# Designing a minibinder for a MarR-family regulator

The target is a bacterial DNA-binding transcriptional regulator of the MarR family.

Target sequence: MPPSDNDRERPDDDASLDEATAGGEPVLDLASRLTRDHHQSLKLWLRMLSCTVKIETEIRTRLRATFGITLPRFDLMAQLERYPQGLRMGELSKRMMVTGGNITGITDQLEQEKLVVRVPDPKDGRAYSVKLTAEGRRAFTEMAEVHEGWIAELLQDMSGADKGQLIELLSQMKRHLYAADRSADRNTDEK

Starting binder, 63 residues: SFREELFDFIRADPDLVAIVRALMSDDDDPDDPVESLKPPDKPYYRAVFRYILGDEGLEELAR

Computed backbone of the complex, before any changes:
């Protein structure tokens, strides 16, 4: 479906139009409703971005100050803790959404510190897996306990009810995003 | 004023302002809020905020 023909209009230029046509429920034309929805979607995305970055910035600062570890190295160890048999470098890169060169550098540093090891795949000489060492697992367990406390502290002023509501809304959004890829835009209630 | 509404929304959020300032800086500061953004994403976010704010908006937030 092509974009709306009036997508060049300034959104929300006329606040009286939003309020003027009904005694309690404004009637908006389609272009105005679509424009307002676009603003809400961008604001939602921007607010999520700022919250995520703020939390990660706090965690990054505390990890460095307390343990001398960078956030990408902590995240890599967290992935490996979930998979004791190890992860292949391609899978690890995909899970962390980094380039192969970047993941190699992080892995090299952790291996130099004896927190991970590379294990070559005996059936494919070009592939290898990375896994935590015993010391890497011990160190990560210590850091993960402290990290959990930091998350709890950062979010402590939100009530349990508010956290639960936000989790449900984010869960609904995830389901919506996956469903949009599979939906044919056939309006079954057009009648 | 689509751009004006989003500028006001961004300006009212100090963490978004910090992200914008960091994206426009050439410094690699490990405490910088954009270090939470993965390296391939920095050019994307820089372009998005430049589109949203325009040159005038960027100058104002950088003050």

The site is a largely helical stretch from target His39 to Arg64, plus Thr99 in a loop. All structures and binding effects here are computational predictions, with no experimental measurement behind them.

Each step alters the best design so far, called the parent. Swapped residues always belong to the binder, and the residues they contact belong to the target.

## Step 1

Q: The starting binder has no reliable placement on the target, so its contacts are unknown. What would you anticipate for binding from Phe2Tyr + Glu5Asp + Leu6Glu + Phe9His, all in helix 1?

A: A predicted decline. Placement stays uncertain, so contacts cannot explain it, though the helix gives up considerable hydrophobic character.

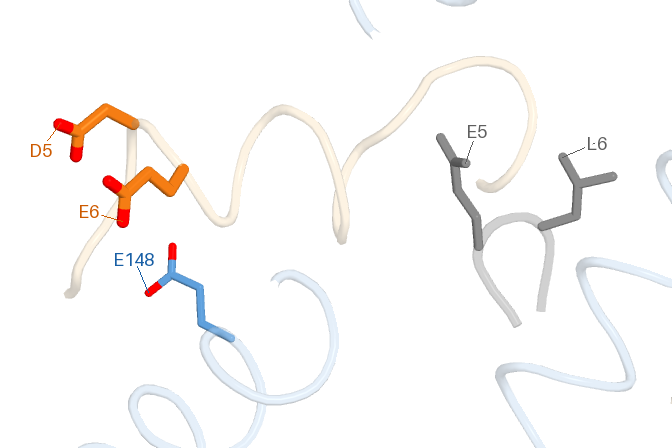
Leu6Glu and Glu5Asp near target Glu148, with old side chains gray, new ones orange and target residues blue. The close-ups each come from a single predicted structure, whose polar contacts are dashed; the discussion ignores those that don't recur across predictions.

## Step 2

Q: Is Phe9Gln in helix 1, with the loop swaps Asp31Trp + Glu35Tyr + Lys38Phe, predicted to strengthen or weaken binding?

A: Predicted to weaken it. Three new aromatic rings in the loop, with one removed from the helix, yield no dependable binding mode.

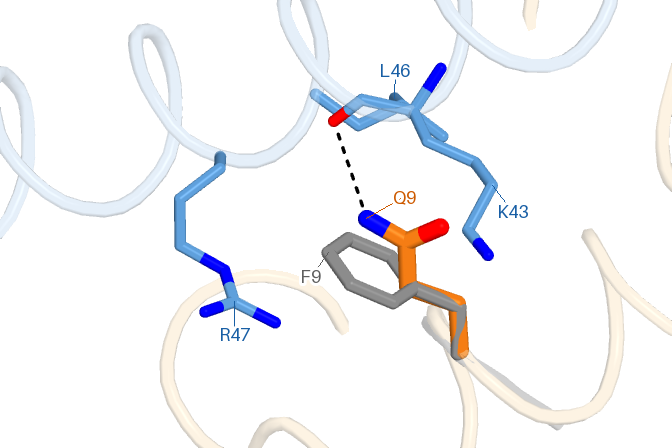
Phe9Gln with target Lys43, Leu46 and Arg47.

## Step 3

Q: Does Leu16Lys + Pro40Lys, adding positive charge to helices 2 and 3, render the binder less effective?

A: Yes, it is predicted to be less effective. With the binder's position still unresolved, neither lysine can be singled out.

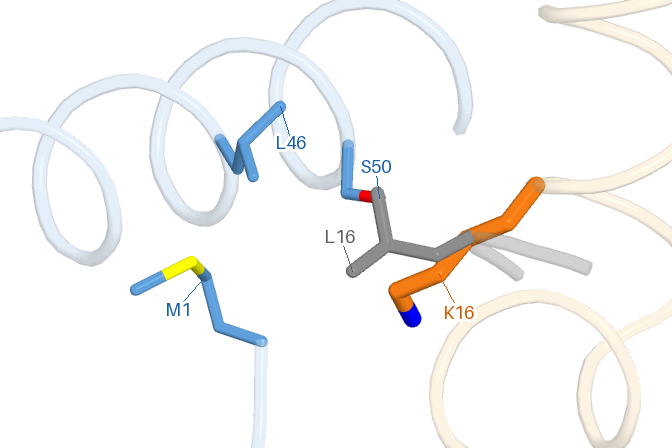
Leu16Lys with target Met1, Leu46 and Ser50.

## Step 4

Q: What would you anticipate from Phe2Asn + Asp13Asn, in helix 1 and the loop after it?

A: A decline in computed binding. A ring and a negative charge are gone, but there is no trustworthy interface to show which matters.

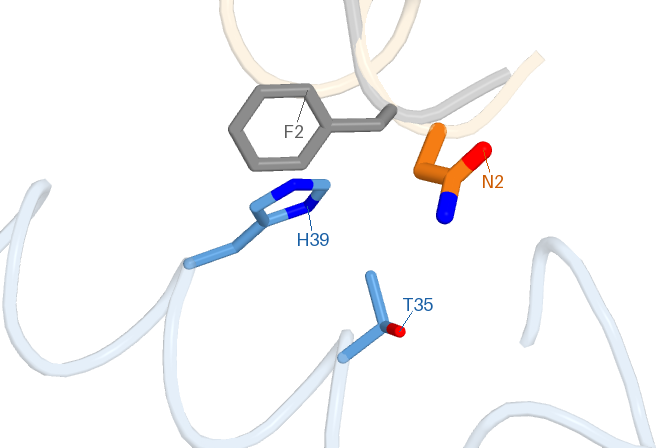
Phe2Asn with target Thr35 and His39.

## Step 5

Q: Is Ser36Ile + Lys38Val, in the long loop between helices 2 and 3, predicted to strengthen or weaken binding?

A: Neither; predicted binding stays about the same. The greasier loop does not settle the binder, and the parent is retained.

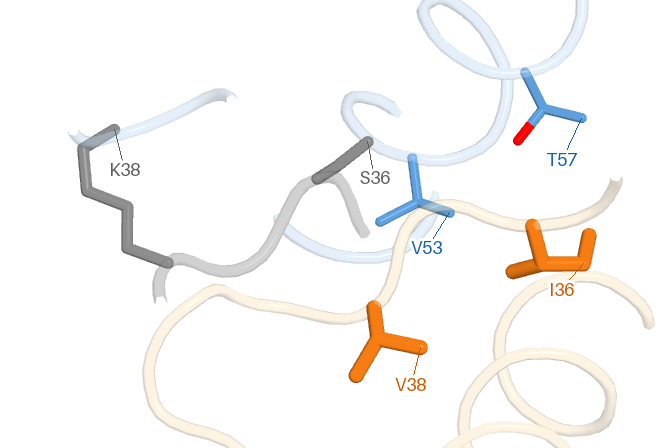
Ser36Ile and Lys38Val with target Val53 and Thr57.

## Step 6

Q: Does Phe9Trp + Pro33Tyr, putting larger side chains in helix 1 and the long loop, make the binder less effective?

A: No, it is modelled as about equally effective. Placement remains doubtful, and the starting design is still the parent.

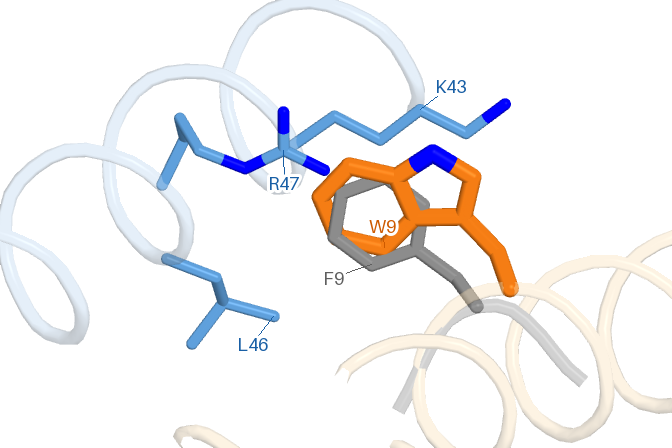
Phe9Trp with target Lys43, Leu46 and Arg47.

## Step 7

Q: What would you anticipate from Leu6Met + Leu37Phe, replacing leucines in helix 1 and the long loop?

A: A predicted improvement, and this becomes the parent. The binder now docks credibly, with Met6 against target Lys43 and Phe37 against Leu49 and Val53. Flexible methionine may suit lysine's hydrocarbon stem, and the ring may cover the hydrophobic patch, though the two effects cannot be separated.

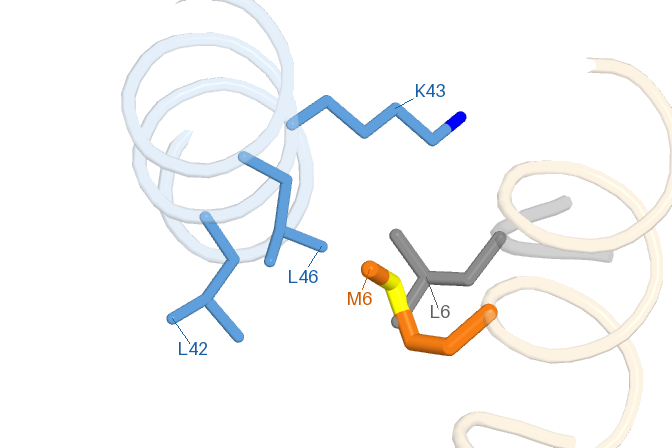
Leu6Met with target Leu42, Lys43 and Leu46.

## Step 8

Q: Ile19 in helix 2 meets target Leu49, Ser50 and Val53, while Glu35 grazes Arg60. Phe37 covers Leu49 and Val53, and Phe49 in helix 3 meets Leu46 and Leu49. Is Ile19Pro + Glu35Lys + Phe37Trp + Phe49Met predicted to strengthen or weaken binding?

A: Predicted to weaken it, and the docking becomes unreliable. Proline may disrupt helix 2, lysine may repel Arg60, and two hydrophobic contacts change shape at once.

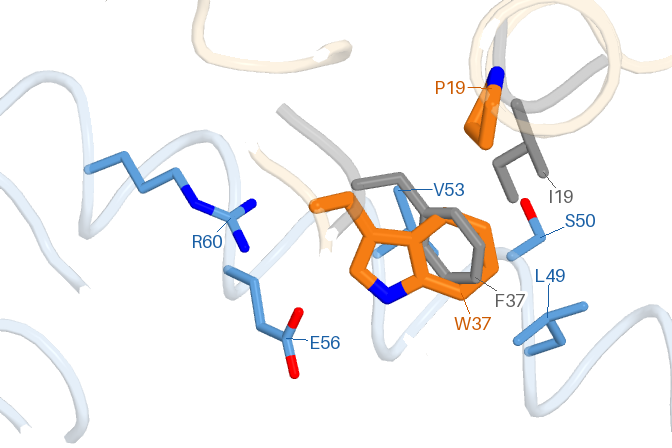
Phe37Trp and Ile19Pro with target Leu49, Ser50, Val53, Glu56 and Arg60.

## Step 9

Q: Glu35 only brushes target Arg60, and Ile52 in helix 3 has no consistent partner. Does Glu35Met + Ile52Leu render the binder less effective?

A: No, it is predicted to be more effective, and both swaps carry forward. Met35 still just brushes Arg60, while Leu52 reaches target Leu46. The binder shifts, bringing its Asp32 against Arg60 and Thr70 and letting its Val34 backbone hydrogen-bond to Arg60. The gain may come from this repositioning as much as from either side chain.

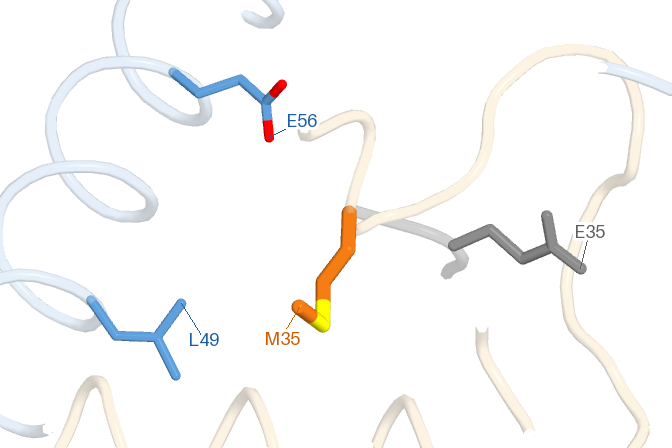
Glu35Met with target Leu49 and Glu56.

## Step 10

Q: In helix 2, Leu16 rests against target Leu46 and Ser50, and Ile19 against Leu49, Ser50 and Val53. What would you anticipate from Leu16Ala + Ile19Lys?

A: A large predicted decline, with no dependable placement. Alanine probably leaves a gap, while lysine brings charge onto a mostly nonpolar surface.

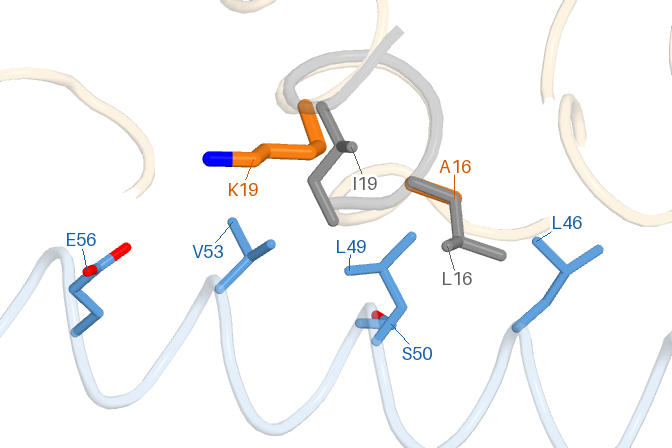
Ile19Lys and Leu16Ala with target Leu46, Leu49, Ser50, Val53 and Glu56.

## Step 11

Q: Asp15 in helix 2 lies against target Lys54. Asp32 in the loop touches Thr70 and forms salt bridges with Arg60 and Arg64. Is Asp15Asn + Asp32Ser predicted to strengthen or weaken binding?

A: Predicted to strengthen it greatly, giving a new parent. Asn15 stays against Lys54, and Ser32 has no lasting contact. As the binder shifts, its Ser36 gains target Val53, its Ile19 loses Leu49, and its Pro33 and Val34 lose backbone hydrogen bonds to Arg60. The contacts do not readily explain the gain; perhaps the salt bridges held the loop in a less favorable position.

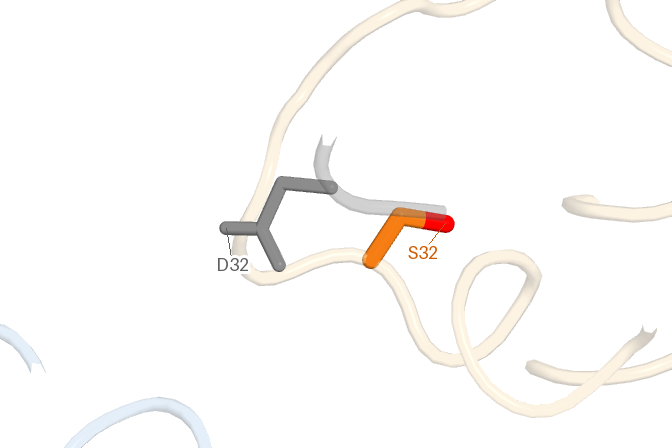
Asp32Ser, with no target residue close enough to draw.

## Step 12

Q: In the loop, Pro30 skims target Arg60 and Arg64, and Phe37 covers Leu49 and Val53. Does Pro30Glu + Phe37Val make the binder less effective?

A: Yes, far less effective in the prediction. Glu30 meets target Thr70, but Val37 has no stable partner, and binder Ser36 loses Val53 and its hydrogen bond to Arg60 as the binder moves. Valine is probably too short to anchor the loop, though removing proline may contribute.

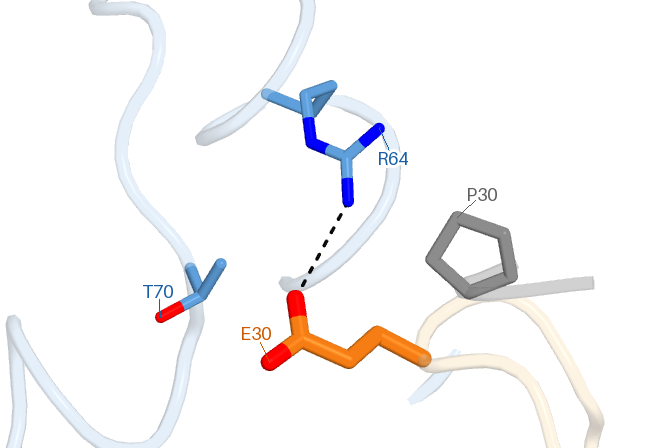
Pro30Glu with target Arg64 and Thr70.

## Step 13

Q: Phe9 nestles among target Lys43, Leu46 and Arg47, and Leu16 meets Leu46 and Ser50. Met35 lies against Arg60 and hydrogen-bonds to it through the backbone, while Tyr44 in helix 3 grazes Trp45. What would you anticipate from Phe9Glu + Leu16Gln + Met35Leu + Tyr44Asn?

A: A steep decline in predicted binding, and placement becomes uncertain. Two hydrophobic partners of Leu46 turn polar, a plausible cause, although four swaps share the result.

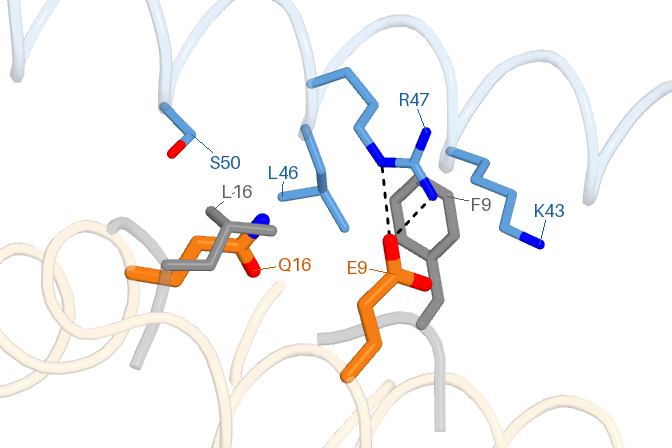
Phe9Glu and Leu16Gln with target Lys43, Leu46, Arg47 and Ser50.

## Step 14

Q: Pro33 in the loop lightly touches target Val53 and Thr57, and Phe49 sits against Leu46. Is Pro33Ala + Phe49Trp predicted to strengthen or weaken binding?

A: Predicted to weaken it greatly. Trp49 keeps Leu46 and Ala33 grazes Arg60, but the binder shifts. Its Asn15, Ile19 and Lys38 gain target Ser50, Leu49 and Thr99, respectively. Its Ser36 and Phe37 both lose Val53, and Ser36 loses a hydrogen bond to Glu56. A bulkier ring or a looser loop may displace these anchors.

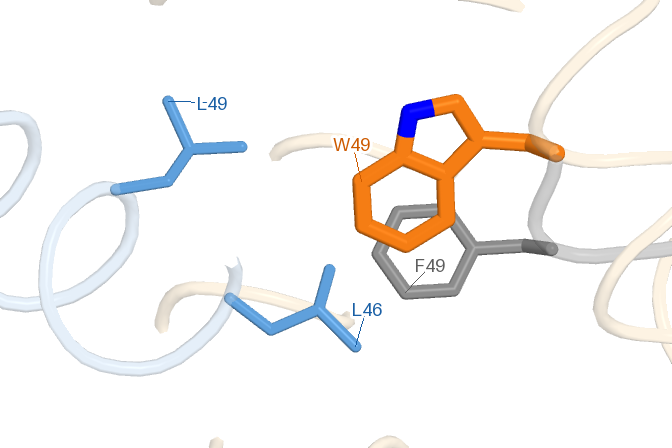
Phe49Trp with target Leu46 and Leu49.

## Step 15

Q: Leu16 and Phe49 both contact target Leu46, and Leu16 also meets Ser50. Does Leu16Val + Phe49Ile render the binder less effective?

A: Yes, it is predicted to be much less effective, and no reliable docking remains. Both replacements are hydrophobic but smaller and beta-branched, suggesting that reach and shape matter here too.

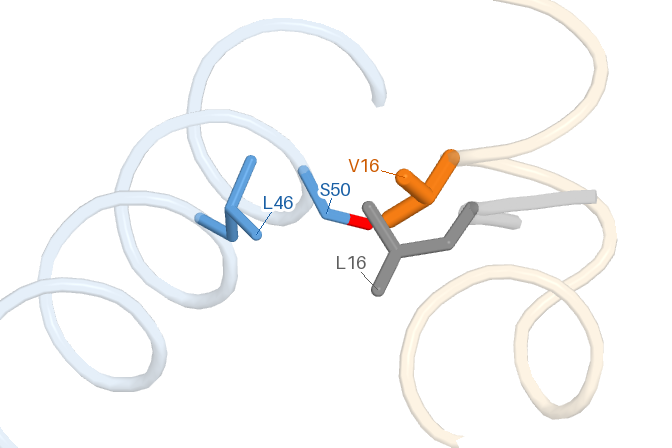
Leu16Val with target Leu46 and Ser50.

## Step 16

Q: Phe9 spans target Lys43, Leu46 and Arg47, and Met35 lies along Arg60 with a backbone hydrogen bond. What would you anticipate from Phe9Val + Met35Ile?

A: A large computed decline. Val9 retains only Lys43, and Ile35 hardly reaches Arg60. Binder Ser36 also loses Val53 and its bond to Arg60, and Phe37 loses Leu49. The shorter side chains seem to loosen both ends of the interface.

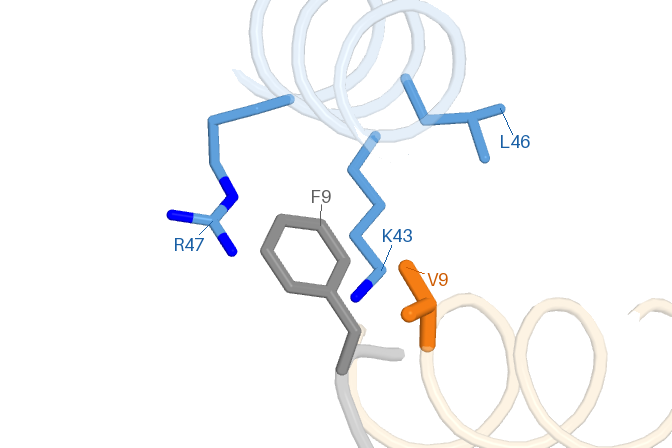
Phe9Val with target Lys43, Leu46 and Arg47.

## Step 17

Q: Phe2 touches target His39 and Leu42. Lys38 contacts Met97, Val98 and Gly100, hydrogen-bonding to the Met97 backbone. Asp28 in the loop and Pro40 in helix 3 have no regular partners. Is Phe2Leu + Asp28Lys + Lys38Ala + Pro40Glu predicted to strengthen or weaken binding?

A: Predicted to strengthen it, so all four swaps enter the parent. Leu2 keeps His39, Ala38 settles against target Thr99, and Lys28 and Glu40 remain unengaged. Small alanine may fit the target's loop more easily, but the contacts offer no clear explanation.

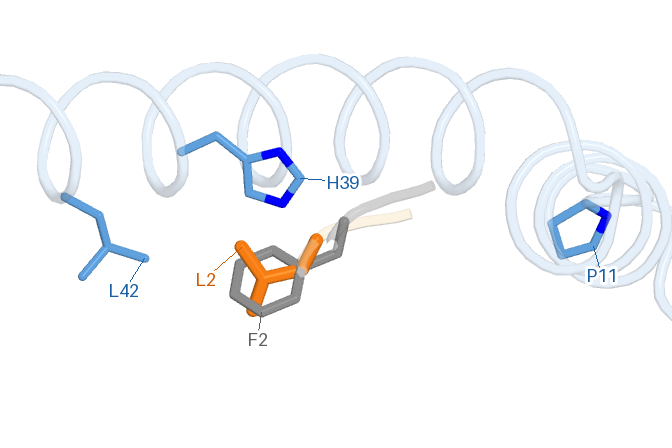
Phe2Leu with target Pro11, His39 and Leu42.

## Step 18

Q: Glu5 hydrogen-bonds to target His39 and forms a salt bridge with Lys43, while Phe9 meets Lys43, Leu46 and Arg47. Asp13 pairs with Arg47 and hydrogen-bonds to Ser50. Ser36 touches Val53 and hydrogen-bonds to Glu56 and Arg60. Does Glu5Gln + Phe9Trp + Asp13Tyr + Ser36Val make the binder less effective?

A: Yes, far less effective by prediction, with placement again in doubt. Removing two salt-bridging charges and the serine hydroxyl probably dismantles a polar network, and the larger ring may add crowding.

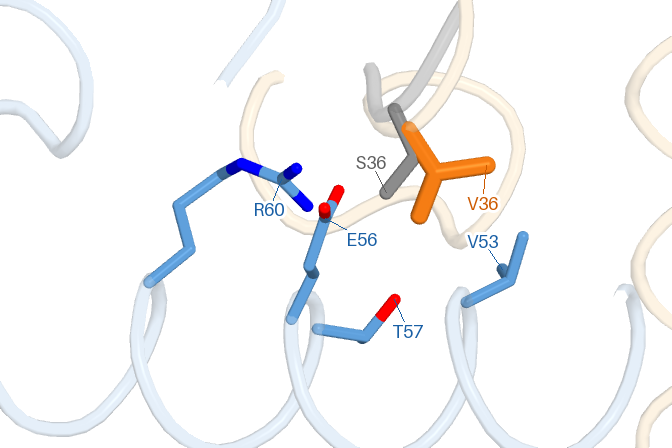
Ser36Val with target Val53, Glu56, Thr57 and Arg60, the variant overlaid on the parent's pose.

## What the target wants

The best design comes from step 17 and carries the swaps from steps 7, 9, 11 and 17. It is predicted to bind far better than the start, with a confidently modelled interface.

Its sequence: SLREEMFDFIRADPNLVAIVRALMSDDKDPDSPVMSFAPEDKPYYRAVFRYLLGDEGLEELAR

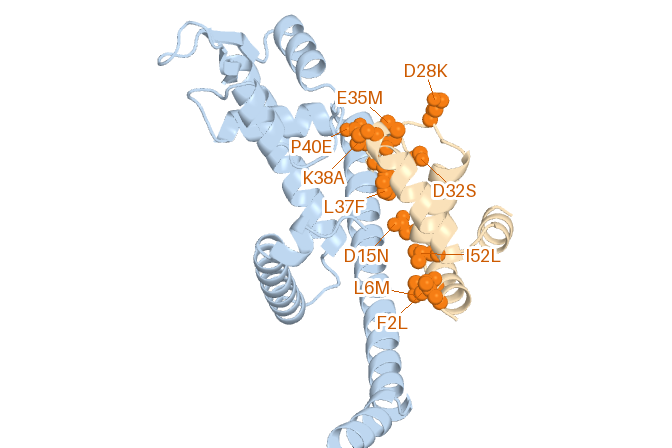
The final complex, with the target pale blue, the binder pale orange and side chains that differ from the start as orange spheres.

The predictions favor a hydrophobic center. Binder Phe9, Ile10, Leu16 and Phe49 surround target Leu46, while binder Ile19, Phe37, Tyr45 and Val48 together cover target Trp45, Leu49 and Val53. At the edges, binder Leu2, Met6, Met35 and Ala38 meet target His39, Lys43, Arg60 and Thr99, respectively.

Around this center, they favor well-placed polar groups. The binder's acidic Glu5, Asp13 and Asp31 pair with target Lys43, Arg47 and Arg64. Binder Asn15 hydrogen-bonds to target Ser50, and the small hydroxyl side chain of Ser36 bonds to Glu56 and Arg60.

Because swaps always came in groups, preferences at single positions are inferences. Within that limit, the predictions argue against shrinking binder Phe9, Leu16, Phe37 or Phe49, making positions 9, 16 or 19 polar, or stripping out the polar network. Tryptophan at 9, 37 or 49 never appears in an improved design, and salt bridges are not automatically helpful: the largest predicted gain accompanies the loss of those made by binder Asp32.